Q: The target is the superinfection exclusion protein of Alkanindiges hydrocarboniclasticus, possibly just one domain of it: MTGSKPDNNTAINNQAGNFKNPLRVWWIPQFPMDEPFYVAVNTVEEGRLIMDTLAKYDIFQFENRIKPDYSNAGGLEEFEDGEWHEWQNEEGDTIDDLLRAEAGV

The starting nanobody, numbered sequentially, is: EVQLVESGGGLVQAGGSLRLSCAASGSNFKIAMSRWYRQAPGKQRELVASISKSGITNYVDSVKGRFTISRDNAENTLYLQMNSLKPEDTAVYYCWDLIRSKRLKIYWGQGTQVTVSS

A model of the two together, with the target as the first chain:
Amino acid sequence: MTGSKPDNNTAINNQAGNFKNPLRVWWIPQFPMDEPFYVAVNTVEEGRLIMDTLAKYDIFQFENRIKPDYSNAGGLEEFEDGEWHEWQNEEGDTIDDLLRAEAGV
Amino acid sequence: EVQLVESGGGLVQAGGSLRLSCAASGSNFKIAMSRWYRQAPGKQRELVASISKSGITNYVDSVKGRFTISRDNAENTLYLQMNSLKPEDTAVYYCWDLIRSKRLKIYWGQGTQVTVSS
């Protein structure tokens, strides 16, 4: 079971007739899972907020002994041409690349 | 379409070493992240170590300094070097790969038994 938002292969039409492909965050916590946890988002900024929140919550759970450790991975995907692909900006940067640049690393 | 094949398990005396391997085979795929899990009798499967796409490693406290996770990207093979083994390391060890091909998917190995005798 994918846990993704329903497959709508039609790009979402916006105000100026510009199409915007669906976006989702994928997230994998340290526990064994068969599929990623997905969160549909409307913008890259929403995706960054969700990823940041998930990371902070994982750290909170670890620090309060709710779970034994944290070793998480996540990213942003874009639905295009019938498939989910890693999202990249016009320069080819992934969301991870942008987050690293902001952190100064 | 992608298969994971584990090897390297077995019986070893305490203080000994083992090296586990997990080879990923198939076509047109990239490994996004790899992990080793283990499951001792009567316990839940637990994380042992992880390695990111860029090579950043993490370990649970109980194995730090004794175990080393690594990956040969040319051979798509994940390794776990286990040194200074203790009886409490006895478990079935599973490799786990997050793999992107047409989609992002999690693959599990079938497991390899590690038994550490005192």

A: Every structure and effect here is predicted, and none is measured.

Q: Is predicted binding tighter or looser after S to W at position 54?

A: Tighter. In the binder's CDR2, serine only grazes target R100. Tryptophan lies against target D96 and R100 and hydrogen bonds to D97, while binder K53 gains a salt bridge to D96. The broad ring probably covers surface that serine cannot reach. This variant becomes the parent.

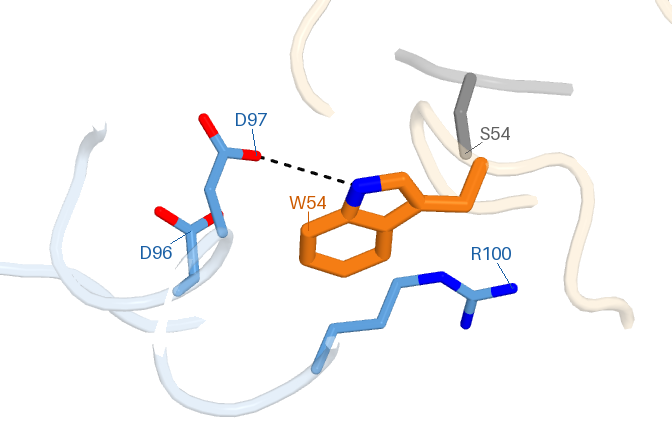
S to W at position 54 near target D96, D97 and R100, with the old side chain gray, the new one orange and target residues blue. Dashes in these pictures mark polar contacts in a single prediction; a bond that most other predictions lack is treated as absent in the text.

Q: What is the expected affinity change for K to L at position 53 with I to D at position 106?

A: A large decrease, with no reliable bound arrangement. In the parent, K53 pairs with target D96 and D97, and I106 in CDR3 touches target I28, D34 and E35. Losing a positive charge or putting an acid beside acids could each hurt. The parent stays.

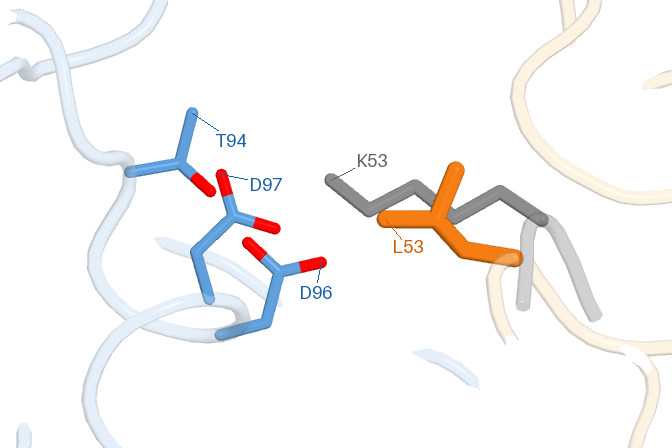
K to L at position 53, overlaid on the parent's pose, near target T94, D96 and D97.

Q: Will the target be bound less tightly after R to N at position 100?

A: Yes, far less tightly by prediction, and the binder has no clear placement. Its CDR3 arginine forms salt bridges with target E77 and E86. Short, neutral asparagine presumably cannot replace them.

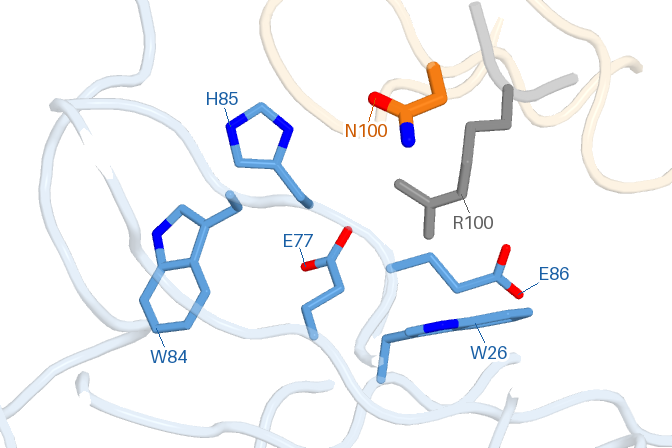
R to N at position 100 near target E77 and E86.

Q: Is predicted binding preserved with R to A at position 35?

A: No, it's sharply reduced, and the docking becomes uncertain. R35 in CDR1 hydrogen bonds to the target backbone at I28, P29 and S71. It seems to tie two target loops to the binder, which alanine's methyl group cannot do.

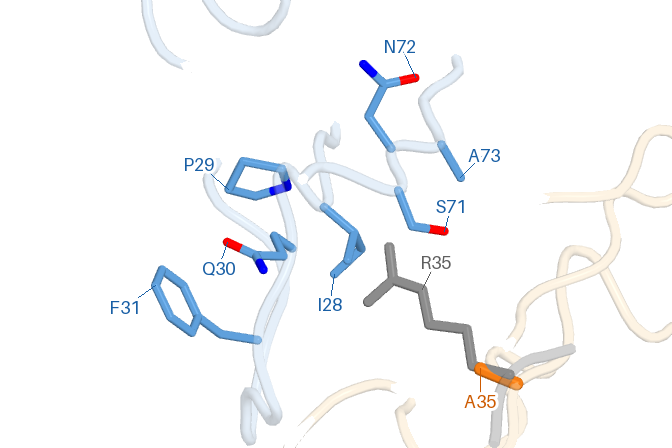
R to A at position 35 near target I28, P29 and S71.

Q: What happens to modelled binding with S to D at position 50?

A: It improves. Both side chains hydrogen bond to target S71 from CDR2, but the neighbours change. Binder R35 trades its bond to the I28 backbone for a new one to S71, and binder N58 gains one to the backbone of target Y70. Aspartate may organize this polar network, and it is carried forward.

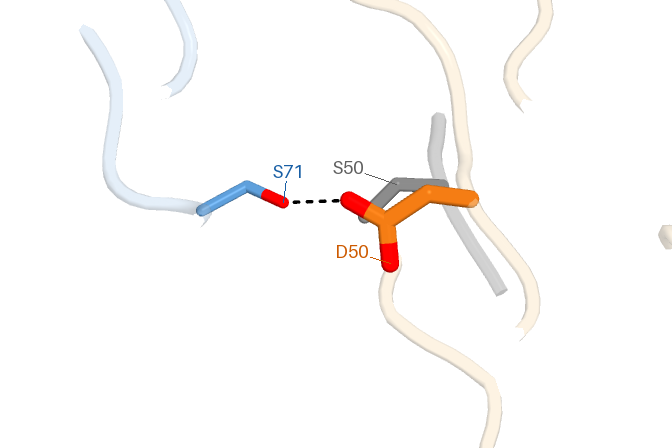
S to D at position 50 beside target S71.

Q: Is A to L at position 32 a predicted gain or loss?

A: Seemingly a gain. The CDR1 alanine has no lasting contact, whereas leucine reaches target W26, probably burying more of that aromatic ring. The parent now includes L32.

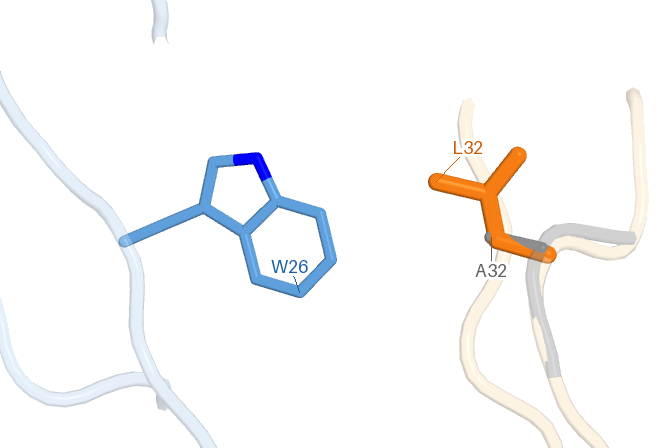
A to L at position 32 beside target W26.

Q: Should binding be tighter or looser after R to T at position 35 and L to F at position 98?

A: Much looser, with no dependable model of the complex. Threonine is probably too short for the arginine's bonds to target P29 and S71. Phenylalanine may crowd target W26 and I28, where the CDR3 leucine rests. Either mutation could be responsible, and both are dropped.

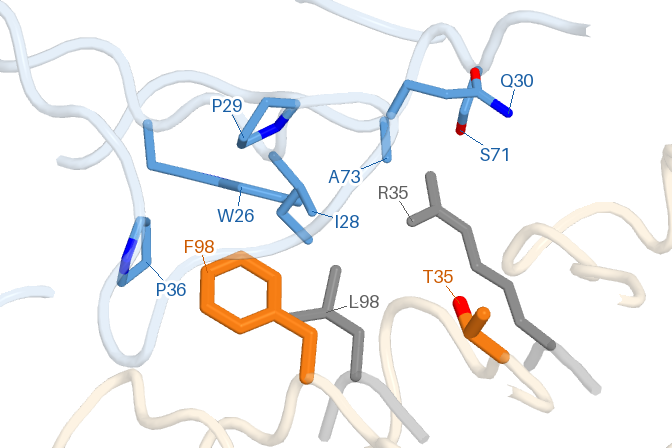
R to T at position 35 and L to F at position 98, near target W26, I28, P29 and S71.

Q: What affinity change is expected from M to Y at position 33 plus W to Y at position 54?

A: A large decrease. Y33 in CDR1 still meets target A73. Y54 keeps the bond to target D97 and the contact with target R100, but lacks tryptophan's packing against D96 and D97. Binder K53 loses its D97 salt bridge and binder I56 leaves target R100, although R35 regains its bond to I28. The CDR2 patch seems to loosen, but neither mutation can be singled out.

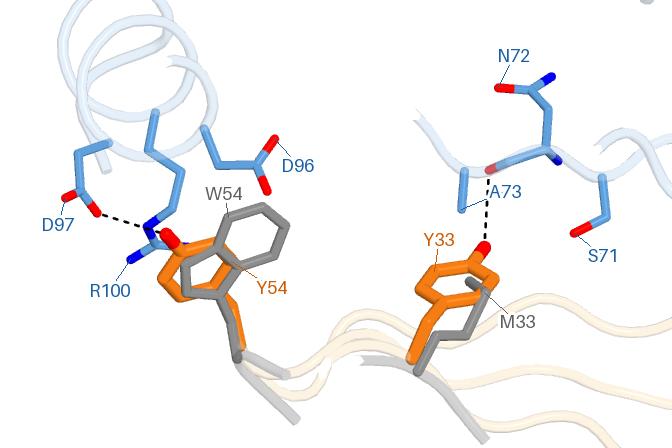
M to Y at position 33 and W to Y at position 54, near target A73, D96, D97 and R100.

Q: Will the target be held less tightly after M to N at position 33?

A: Yes, the prediction is weaker. Asparagine still touches target A73, while binder R35 swaps a bond to S71 for one to the I28 backbone. Flexible, nonpolar methionine may suit that alanine better than an amide does.

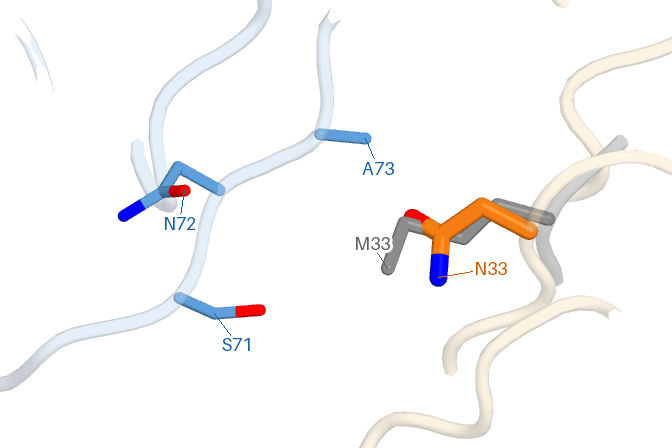
M to N at position 33 beside target A73.

Q: Is modelled binding preserved with N to F at position 58?

A: No, it's reduced. The CDR2 ring lies along target D69, Y70 and S71, and binder L47 now touches target Q30. However, asparagine's hydrogen bond to the Y70 backbone goes, as does one from R35 to S71. The added packing apparently fails to repay those bonds.

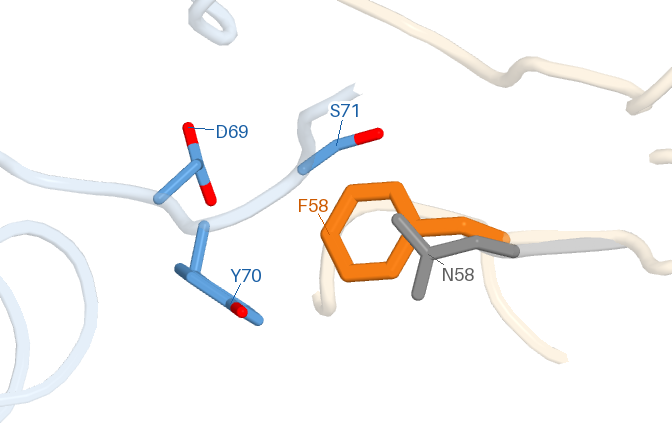
N to F at position 58 near target D69, Y70 and S71.

Q: What happens to predicted binding with R to L at position 35?

A: It gets much weaker. Arginine's bonds to target P29 and S71 vanish, leucine finds no consistent contact, and binder N58 loses its bond to target Y70. Hydrophobic bulk seems no substitute for long hydrogen bond donors here.

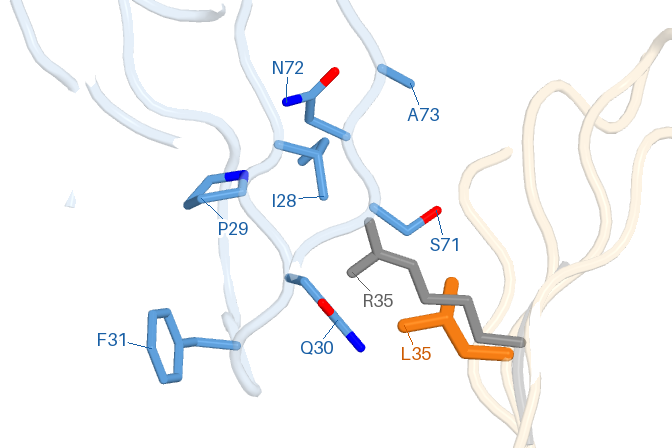
R to L at position 35 near target P29 and S71.

Q: Do the predictions make I to V at position 56 a gain or a loss?

A: Seemingly neither. The CDR2 isoleucine rests against target R100, and the shorter valine only brushes it, so that contact probably contributes little. The parent keeps isoleucine.

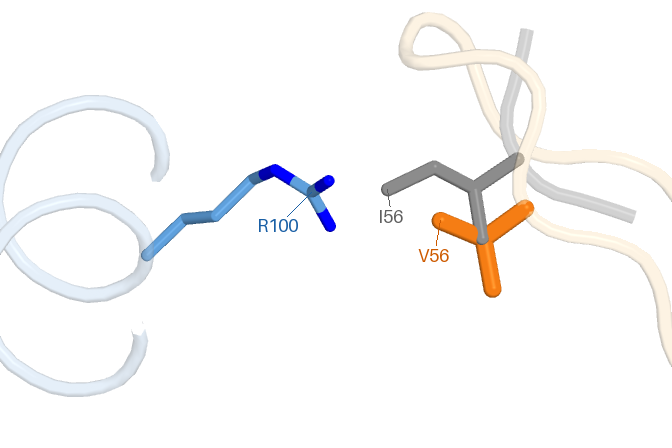
I to V at position 56 beside target R100.

Q: Is computed binding tighter or looser after L to I at both positions 32 and 98?

A: Tighter. As before, residue 32 touches target W26, and residue 98 touches W26 and I28. Framework Y37 gains a hydrogen bond to the backbone of target F31. Branching nearer the main chain may improve the fit, but the contacts don't show which mutation helps. Both enter the parent.

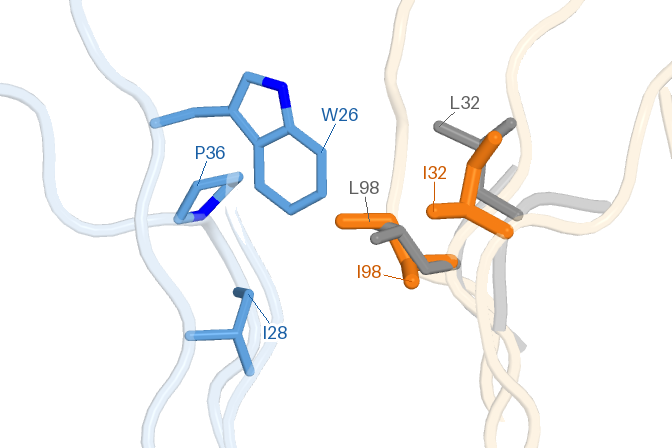
L to I at positions 32 and 98, near target W26 and I28.

Q: What is the expected affinity change for N to D at position 58?

A: A large decrease. The bond to the target's Y70 backbone gives way to a glancing touch. Binder Y37 also loses its bond to F31, though K53 gains one to target T94. Aspartate lacks the amide's donor group, which probably matters, and its charge may be unwelcome near binder D50 and target D69.

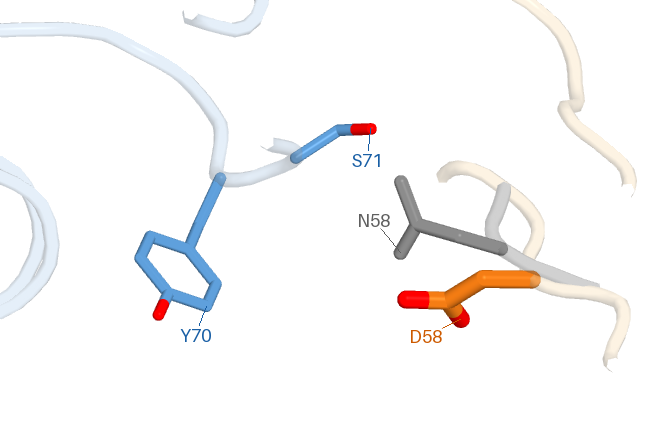
N to D at position 58 near target Y70 and S71.

Q: Will the target be bound less tightly after K to L at position 53 alone?

A: Yes, far less tightly by prediction, with no convincing docking. Leucine cannot make lysine's salt bridges to target D96 and D97. This mutation could therefore account for the earlier double variant's drop, leaving the effect of aspartate at 106 unknown.

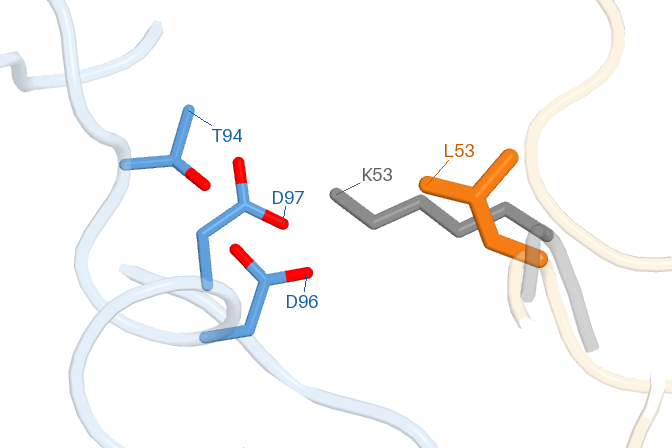
K to L at position 53, overlaid on the parent's pose, near target D96 and D97.

Q: Is predicted binding preserved with I to Y at position 98?

A: No, it's greatly reduced, and the binder's position is unresolved. Isoleucine nestles against target W26 and I28, where an aromatic ring is probably too bulky. That fits the earlier variant containing phenylalanine.

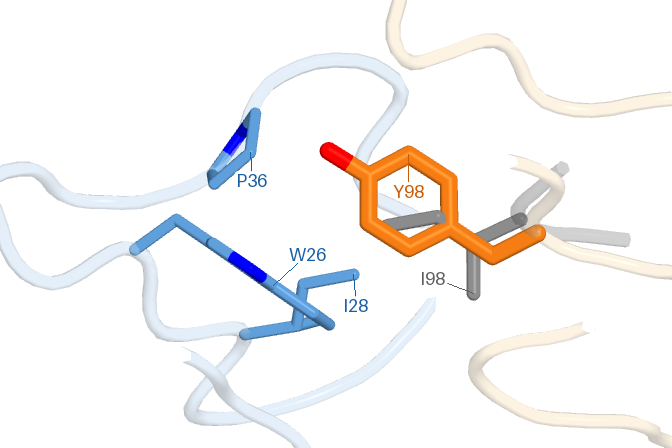
I to Y at position 98 near target W26 and I28.

Q: What happens to modelled binding with R to G at position 35?

A: It gets much weaker. Glycine keeps neither bond to target P29 and S71. Binder N58, V60 and W96 also lose contacts with target Y70, D69 and I28 respectively, while binder L104 picks up P36. The arginine appears to steady the surrounding interface.

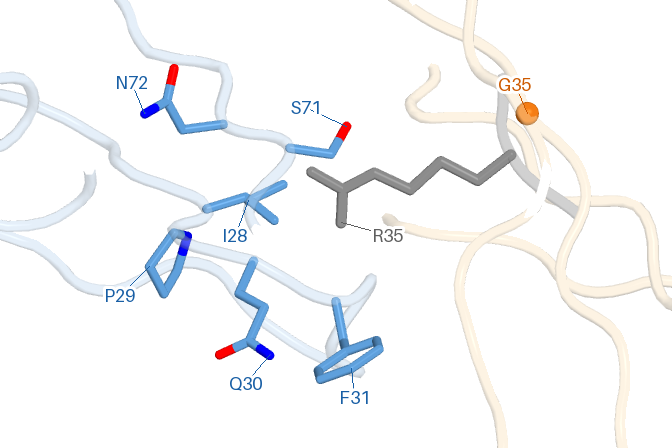
R to G at position 35 near target P29 and S71.

Q: Is W to Q at position 54 an expected gain or loss?

A: Seemingly a large loss. Glutamine just skims target D96, giving up the ring's packing and its bond to D97. Binder K53 exchanges target D97 for E86, and binder Y37 and N58 lose bonds to the F31 and Y70 backbones. Polarity without the broad ring seems insufficient.

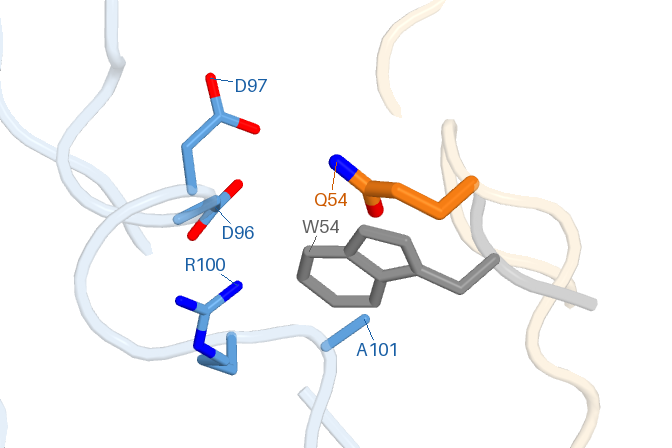
W to Q at position 54 near target D96, D97 and R100.

Q: Which design is best overall?

A: The one with I32, D50, W54 and I98. It has a confidently modelled interface and is predicted to bind far better than the start: EVQLVESGGGLVQAGGSLRLSCAASGSNFKIIMSRWYRQAPGKQRELVADISKWGITNYVDSVKGRFTISRDNAENTLYLQMNSLKPEDTAVYYCWDIIRSKRLKIYWGQGTQVTVSS

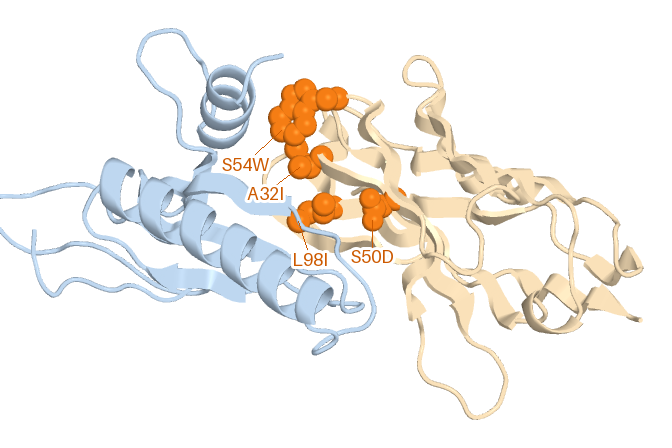
The final complex, with the target pale blue, the binder pale orange and side chains that differ from the start as orange spheres.

Q: What does this target want from a binder?

A: The predictions favor positive charge facing its two acidic patches: K53 for target D96 and D97, and binder R100 for target E77 and E86. They favor tryptophan at 54, against the helix bearing D96, and a polar network of binder R35, D50 and N58 around target P29, Y70 and S71. Target W26 and I28 suit medium aliphatic side chains at binder positions 32 and 98, best as a pair of isoleucines, and target A73 suits methionine at 33. Position 56 accepts isoleucine or valine.

The predictions disfavor neutralizing binder position 53 or 100, replacing R35, and putting a small or flexible polar residue at 54. They also argue against asparagine at 33, phenylalanine or aspartate at 58, and tyrosine at 98.